Substitutions in a nanobody directed at a thioredoxin family protein

The starting design is a 118-residue nanobody that sits mainly against surface loops of a thioredoxin family protein from Pseudomonas qingdaonensis. All structures and binding effects described here are computed predictions, and none is an experimental result.

Target sequence: VSAWQTVNTPAALDGLLAEARAAGQPLLLDWYADWCISCKVIKHDVLGDPAVQAQLQGYRLVRFDITESNAEQRALLDRYQLFGPPGFLVFAANGSEKTDSRVIGEVKAGEFAEHLARIRSEVGL

Starting nanobody sequence: EVQLQESGGGLVQAGGSLRLSCAASGSISIIYMAGWYRQAPGKQREVVAVIYEGDYTEYVDSVKGRFTISRDNAKNTVYLQMNSLKPEDTAVYYCNVQTRRIGAKSEWGKGTLVTVSS

The predicted pose of the binder on its target:
């Protein structure tokens, strides 16, 4: 069963990224907010899909909760050049983000599973 | 490749209105999501409004009830209707659009200047 760890501060996120890098574990970062309808659709229809669940194996799964939309959280989005949720960022086992592998918007389960399958070896899985 | 052109800025007195346009051209089938941002001199760029799939919208608190983001998929254009303008709304306004979900990346235009005089 895939377990998501939720954080809402840049410091907490940076800590989890450092831990994953030290462990040689790739990390999947989910940008989430309670006000984001597409995020709820993804959580229920995409992340629960068996093909997607199979592809999530091996990743550190981190959710950044931006519901508050405070200045610190907005600055972090600007650092990553993101609007806001929904979005998935992929970090390889060496800690580097694969910026060409981002998924933004309401992706479908089949597309997401295929995407994760395509990048699996590149991230160290 | 997608190119963005913002327009509609200018000088306006407090209480006035402006409508900003963001035309997207290039290899586009649809705009899935879009946002307007602004940057005042000496300040960080901040989000103003976002329109998501399904036409759900979100606004920063300082503009709620005064600004409205909208999208016209037939013209690949995003709008920001700005009413009841205040001097603190003075900034360069930028749009950004998302035209693909997998391998998405953002491009920023040059922006359009809005100056609100007191």
């Amino acid at each position: 069963v895939s377990a998501w760890q939720t954080v809402n501060t840049p410091a907490a996120l940076d800590g989890l990224l450092a831990e994953a890098r030290a462990a040689g574990q790739p990390l999947l970062l989910d940008w989430y907010a309670d006000w984001c309808i597409s995020c709820k659709v993804i959580k229920h229809d995409v992340l629960g899909d068996p093909a997607v669940q199979a592809q999530l194996q091996g990743y550190r799964l981190v959710r950044f909760d931006i519901t508050e939309s405070n200045a610190e959280q907005r600055a972090l989005l600007d650092r990553y050049q993101l609007f806001g949720p929904p979005g998935f960022l992929v970090f390889a086992a060496n800690g580097s983000e694969k910026t060409d592998s981002r998924v933004i918007g309401e992706v479908k389960a089949g597309e997401f599973a295929e995407h994760l399958a395509r990048i699996r070896s590149e991230v160290g899985l | 490749e997608v190119q963005l052109q913002e327009s509609g800025g200018g000088l306006v007195q407090a209480g006035g209105s402006l409508r900003l346009s963001c035309a997207a051209s290039g290899s586009i089938s649809i705009i899935y999501m879009a946002g307007w941002y602004r940057q005042a001199p000496g300040k960080q760029r901040e989000v103003v409004a976002v329109i998501y799939e399904g036409d759900y919208t979100e606004y920063v608190d300082s503009v709620k009830g005064r600004f409205t983001i909208s999208r016209d998929n037939a013209k690949n254009t995003v709008y920001l209707q700005m009413n009841s303008l205040k001097p603190e709304d003075t900034a360069v306004y930028y749009c950004n659009v998302q035209t693909r979900r997998i391998g998405a990346k953002s491009e920023w235009g040059k922006g359009t200047l809005v100056t609100v005089s007191s």

Residues are numbered sequentially along each chain, without an antibody numbering scheme. The target's Phe83 rests among the nanobody's Met33 (CDR1), Tyr37 (framework), Asn96 and Gln98 (CDR3). In CDR2, Tyr52 and Tyr56 lie against target Trp35, while Glu53 hydrogen-bonds to the backbone of target Glu106 despite their shared negative charge. CDR3 follows a target loop, pairing Arg101 with target Ile104 and Gly103 with target Arg102 through backbone hydrogen bonds.

Every substitution is in the nanobody. Each design is built from and compared with the reference, the best design so far, which is initially the starting sequence.

Design 1. The CDR3 pair p.Arg101Phe + p.Gly103Glu gives a poorer predicted binder. In the reference, both positions pair with the target's backbone, and Arg101 also lies against target Ile104 and hydrogen-bonds to the backbone of Glu106. The variant cannot be placed reliably, so its contacts are unknown. Losing arginine's polar group or crowding the glycine site could each be responsible.

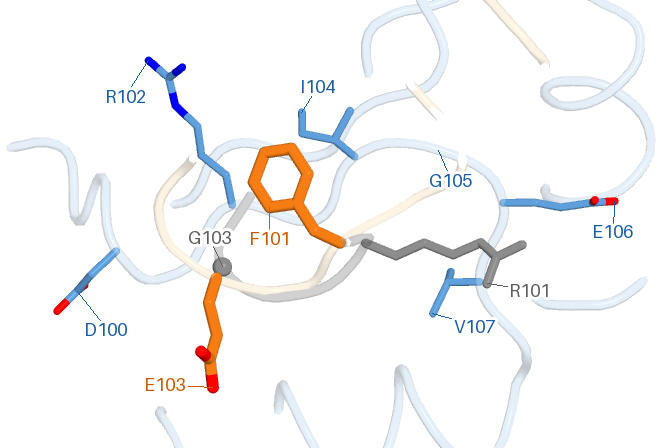
The p.Arg101Phe + p.Gly103Glu sites near target Arg102, Ile104 and Glu106, with old side chains gray, new ones orange and target residues blue. Only one of the repeated predictions is pictured each time, with dashes for its possible hydrogen bonds; the text follows the consensus of the predictions, so the two can differ.

Design 2. With p.Gly35Asp + p.Gly103Pro + p.Ala104Asp, computed binding goes down sharply. Gly35 in CDR1 only grazes target Phe83, Gly103 pairs with target Arg102, and Ala104 rests on target Ile104. No dependable binding geometry emerges for the variant. Proline lacks a backbone amide hydrogen and both aspartates put charge beside hydrophobic groups, so all three substitutions are plausible liabilities.

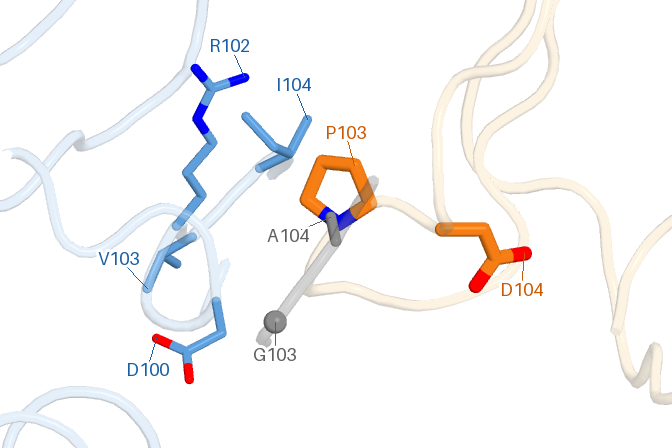
The p.Gly103Pro + p.Ala104Asp sites near target Arg102 and Ile104, with the variant laid onto the reference pose.

Design 3. The substitution p.Tyr56Lys leaves computed binding about the same, and the reference stands. Lysine lies against target Trp35 just as tyrosine does. Its long aliphatic stem can cover part of an indole ring, which may explain why this CDR2 position can do without an aromatic side chain.

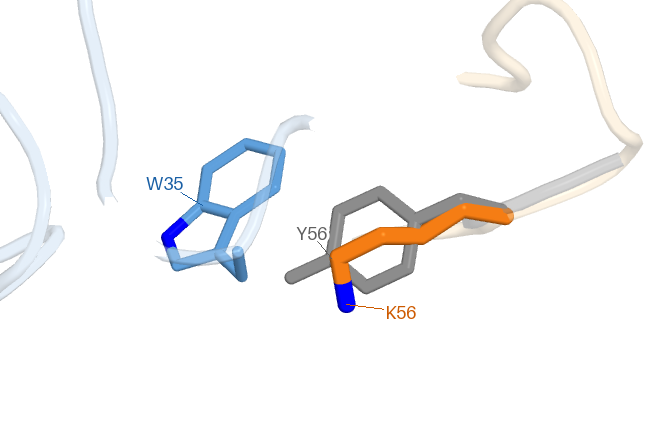
The p.Tyr56Lys site beside target Trp35, with the old binder laid onto the new pose.

Design 4. Combining p.Glu53Ser + p.Asn96Leu makes a poorer predicted binder. Glu53 in the reference reaches the backbone of target Glu106, and Asn96 touches target Phe83. Serine removes a like-charge pairing but is much shorter, while leucine makes position 96 nonpolar. With the variant's placement uncertain, this design alone cannot separate the two effects.

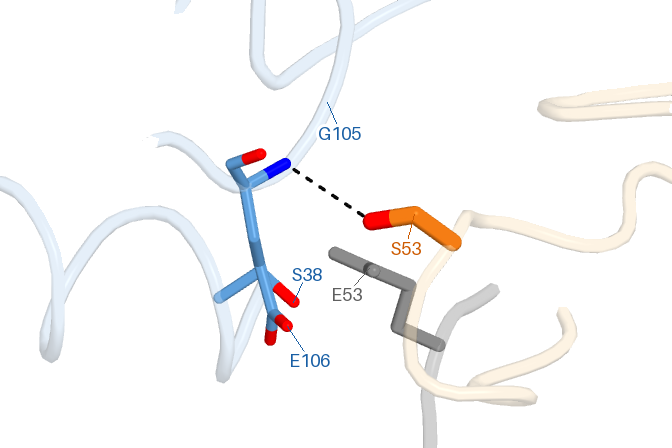
The p.Glu53Ser site near target Ser38, Gly105 and Glu106.

Design 5. On its own, p.Asn96Leu makes little difference to computed binding and is not carried forward. Leucine keeps the contact that asparagine makes with target Phe83, so this CDR3 position appears to accept a polar or nonpolar side chain of this size. The loss in design 4 therefore probably comes from p.Glu53Ser.

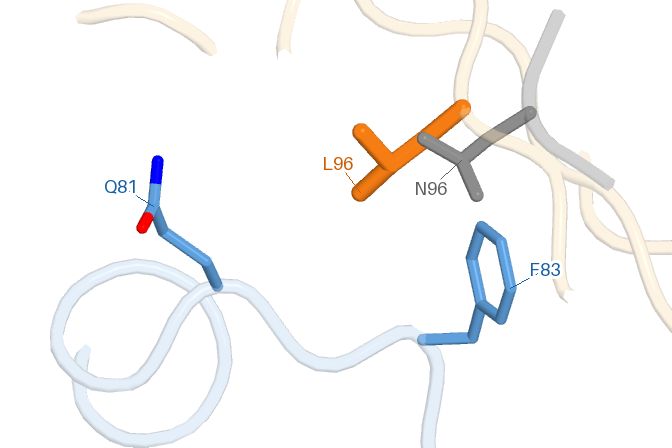
The p.Asn96Leu site near target Gln81 and Phe83.

Design 6. Computed binding goes down with p.Tyr56Gly + p.Ile102Trp. Glycine removes the side chain that covers target Trp35. Tryptophan introduces a large ring system where Ile102 of CDR3 fits against target Val103, Val107 and His115. Either lost coverage or crowding could account for the result, but the model settles on no clear arrangement.

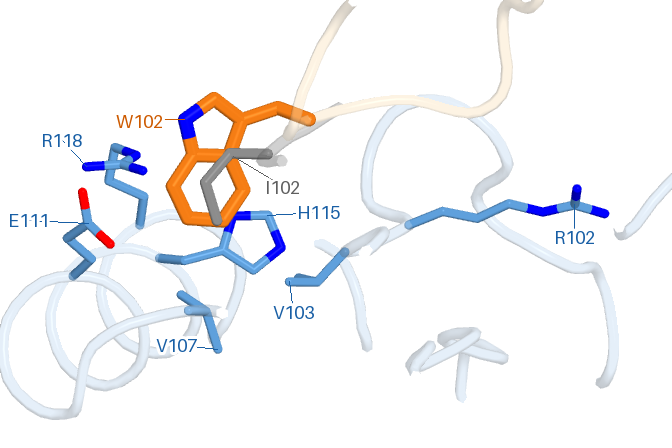
The p.Ile102Trp site near target Val103, Val107 and His115.

Design 7. The variant p.Tyr52Val + p.Ile102Phe + p.Gly103Ile is a much poorer predicted binder. Valine shortens a side chain that meets target Trp35, phenylalanine enlarges the one facing target His115, and isoleucine adds a branch where glycine pairs with target Arg102. The new contacts cannot be established, and the loss cannot be assigned to any one substitution.

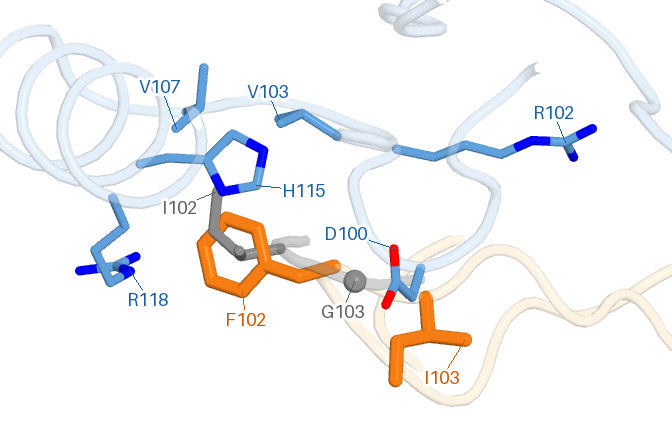
The p.Ile102Phe + p.Gly103Ile sites near target Arg102, Val103 and His115.

Design 8. Under p.Gly35Glu + p.Glu58Asn + p.Val97Phe, computed binding goes down. The original residues all make marginal contacts, Gly35 and Val97 (CDR3) with target Phe83, and Glu58 (CDR2) with target Trp35. These contacts do little to explain the result, and the variant has no trustworthy placement. Added bulk at positions 35 and 97 might disturb the surface that receives Phe83.

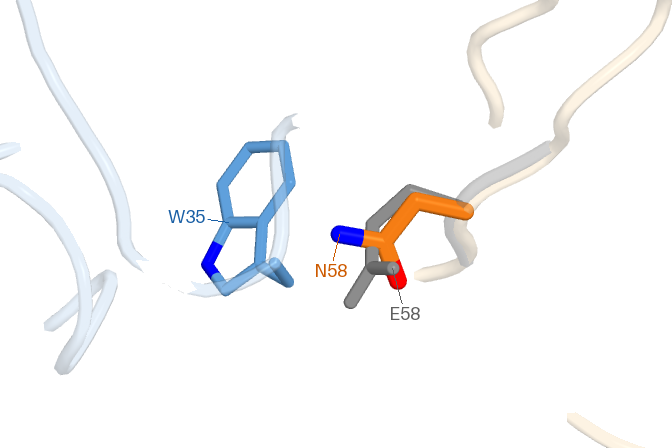
The p.Glu58Asn site near target Trp35, with the variant laid onto the reference pose.

Design 9. A poorer predicted binder results from p.Tyr56Leu + p.Arg101Tyr. Leucine replaces the ring against target Trp35, and tyrosine replaces the flexible, charged residue that meets target Ile104 and Glu106. How the variant sits is unresolved. Both designs with an aromatic residue at position 101 fare worse, although each carries a second substitution.

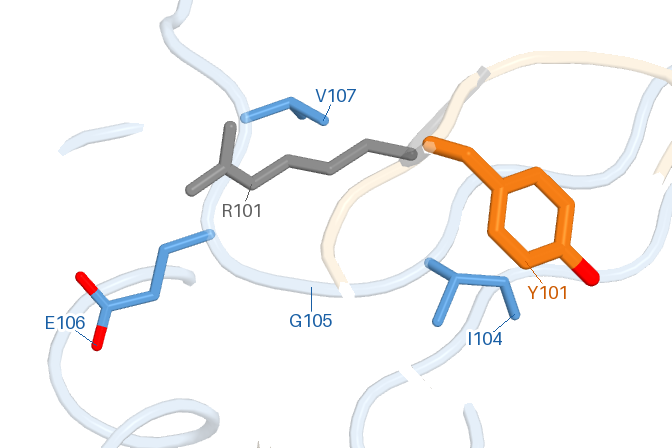
The p.Arg101Tyr site near target Ile104, Gly105 and Glu106.

Design 10. With p.Glu53Asp + p.Val97Pro + p.Ser106Met, computed binding goes down. Aspartate keeps the charge of Glu53 but has less reach toward the backbone of target Glu106. Proline constrains the CDR3 backbone near target Phe83, and methionine replaces a CDR3 serine that only brushes target Gln81. The complex is too uncertain to show which change matters.

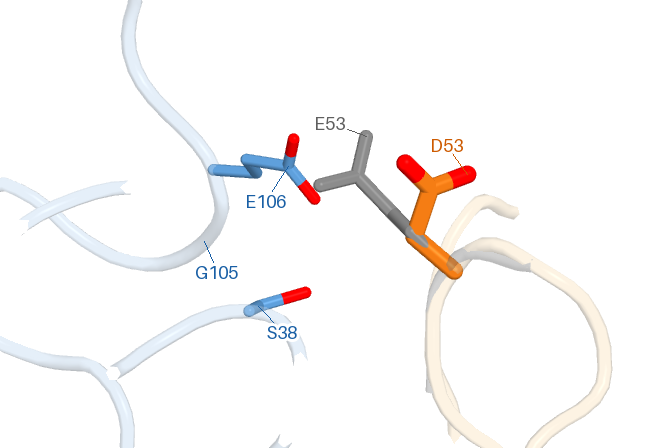
The p.Glu53Asp site near target Gly105 and Glu106, with the variant laid onto the reference pose.

Design 11. The single substitution p.Glu53Asn yields a much poorer predicted binder. Asparagine removes the like-charge pairing with target Glu106, yet the model can no longer position the nanobody with confidence. Serine, aspartate and asparagine are all shorter than glutamate, and all appear in poorer designs. A reasonable inference is that reaching the target's backbone matters more here than avoiding repulsion.

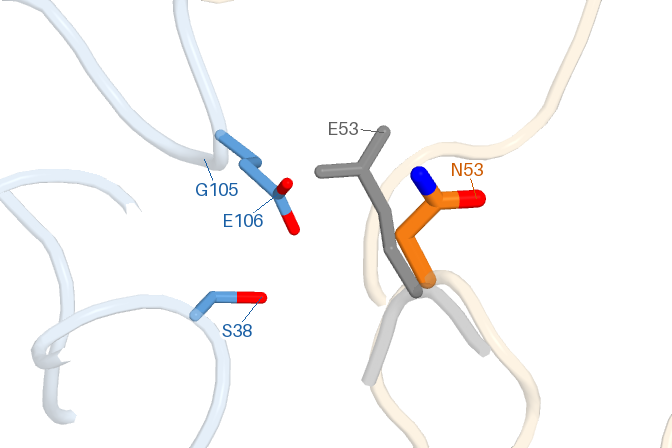
The p.Glu53Asn site near target Gly105 and Glu106, with the variant laid onto the reference pose.

Design 12. Computed binding goes down for p.Ala34Met + p.Tyr56Val, and the reference is still the starting design. Methionine enlarges a CDR1 residue that scarcely meets target Phe83, while valine offers less surface to target Trp35. The variant's contacts are undetermined. Position 56 may need length, given that lysine is tolerated, but glycine, leucine and valine appear only alongside other substitutions.

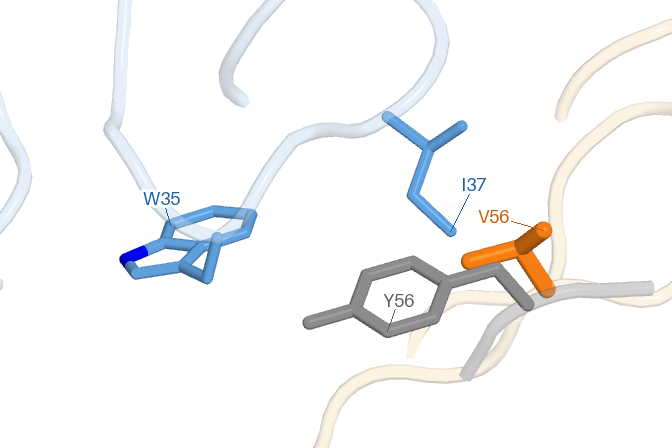
The p.Tyr56Val site near target Trp35 and Ile37, with the variant laid onto the reference pose.

Design 13. The pair p.Tyr52Leu + p.Ser106Phe produces a much better predicted binder, which becomes the reference. Leu52 retains tyrosine's contact with target Trp35 and adds Phe83 and Gly84. Phe106 lies against target Gln81, Leu82 and Phe83, where serine only brushed Gln81. Nanobody Gln98 also gains a hydrogen bond to the backbone of target Ile104. Fuller nonpolar enclosure of Phe83 is a likely explanation, though the share of each substitution is unknown.

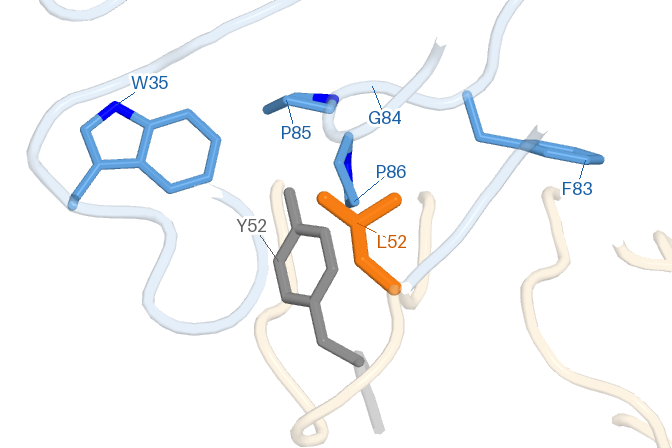
The p.Tyr52Leu site near target Trp35, Phe83 and Gly84.

Design 14. Computed binding goes up with p.Arg100Ser + p.Ala104Ser + p.Phe106Tyr, and all three CDR3 substitutions enter the reference. Arg100 has no stable target contact, whereas Ser100 lightly touches target Ile104. Position 104 shifts its contact from target Ile104 to Arg102. Tyr106 trades phenylalanine's nonpolar contacts for a hydrogen bond to the backbone of target Gln81. Elsewhere, nanobody Arg101 gains a hydrogen bond to the Ile104 backbone as Gln98 loses its own. These simultaneous changes leave the source of the gain open.

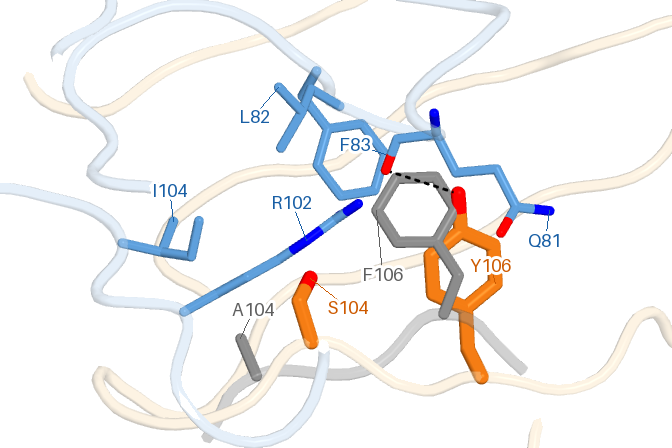
The p.Ala104Ser + p.Phe106Tyr sites near target Gln81, Phe83, Arg102 and Ile104.

Design 15. The reversion p.Tyr106Phe is a better predicted binder and becomes the reference. The hydrogen bond to target Gln81 disappears, and the ring instead rests against Gln81 and Phe83. Nonpolar contact thus seems to serve this site better than the hydroxyl does. Because this design differs from design 13 only by Ser100 and Ser104, that pair also accounts for a predicted gain, although the two are not separated.

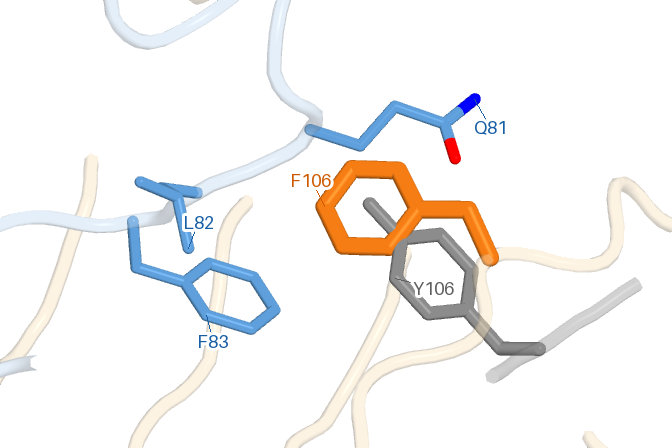
The p.Tyr106Phe site near target Gln81, Leu82 and Phe83.

Design 16. With p.Gly103Phe + p.Ser104His, computed binding goes down steeply. Gly103 and Ser104 both hydrogen-bond to target Arg102 in the reference, and both bonds are lost. Phe103 only skims target Asp100 and Arg102, and His104 only skims Gln81. Nanobody Arg101 gains a hydrogen bond to the backbone of target Glu106 but leaves Gly105, while Ile102 loses target His115. The larger side chains probably displace CDR3 from its close fit.

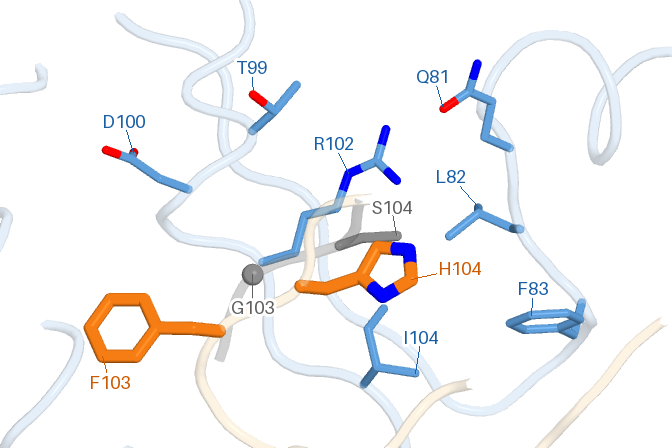
The p.Gly103Phe + p.Ser104His sites near target Gln81, Asp100 and Arg102.

Design 17. The substitution p.Ile102Arg makes a poorer predicted binder. Isoleucine rests on target His115, whereas arginine makes only glancing contacts with target Thr99, Asp100, Arg102 and Ile104. The backbone bond from nanobody Gly103 to target Arg102 is lost, as are the contacts of Arg101 with target Gly105 and of framework Val47 with target Asp78. Nanobody Glu53 presses closer to the like-charged target Glu106. A compact hydrophobic residue at position 102 appears to help hold the loop in place.

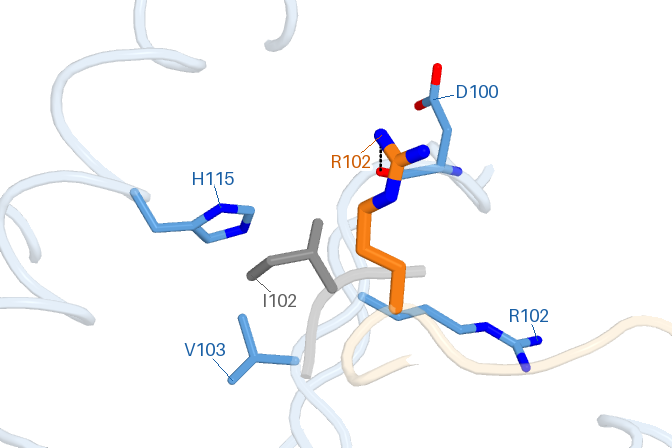
The p.Ile102Arg site near target Asp100, Arg102 and His115.

The best design overall is design 15, which carries p.Tyr52Leu + p.Arg100Ser + p.Ala104Ser + p.Ser106Phe. It is a much better predicted binder than the starting nanobody, and its interface is modelled with confidence.

Final nanobody sequence: EVQLQESGGGLVQAGGSLRLSCAASGSISIIYMAGWYRQAPGKQREVVAVILEGDYTEYVDSVKGRFTISRDNAKNTVYLQMNSLKPEDTAVYYCNVQTSRIGSKFEWGKGTLVTVSS

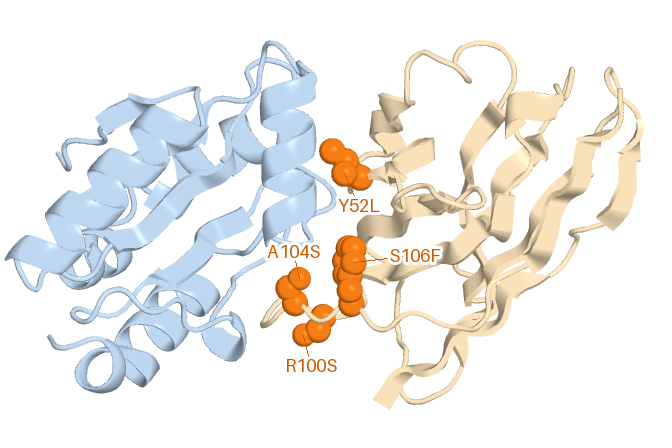
The final complex, with the target pale blue, the nanobody pale orange and side chains that differ from the start shown as orange spheres.

For this target, the predictions favor a largely nonpolar enclosure around Phe83, formed by nanobody Met33, Tyr37, Val50, Leu52, Asn96, Gln98 and Phe106. Position 106 does better with phenylalanine than with tyrosine, and position 96 accepts asparagine or leucine. Target Trp35 is covered by Leu52 and by a long side chain, tyrosine or lysine, at position 56. At the helical edge of the site, nanobody Val47 meets target Arg74 and Asp78, and Glu58 forms a salt bridge with Arg74.

Along the target loop from Arg102 to Glu106, the predictions favor backbone hydrogen bonds from nanobody Arg101, Gly103 and a full-length glutamate at position 53. They also favor isoleucine at position 102 against target His115, and serines at 100 and 104, the latter bonding to target Arg102. The clearest changes to avoid are shortening Glu53, putting arginine at 102, and placing bulky residues at 103 and 104 together. Aromatic residues at 101 or 102 and acidic ones at 35 also look unfavorable, though that evidence comes only from combined substitutions.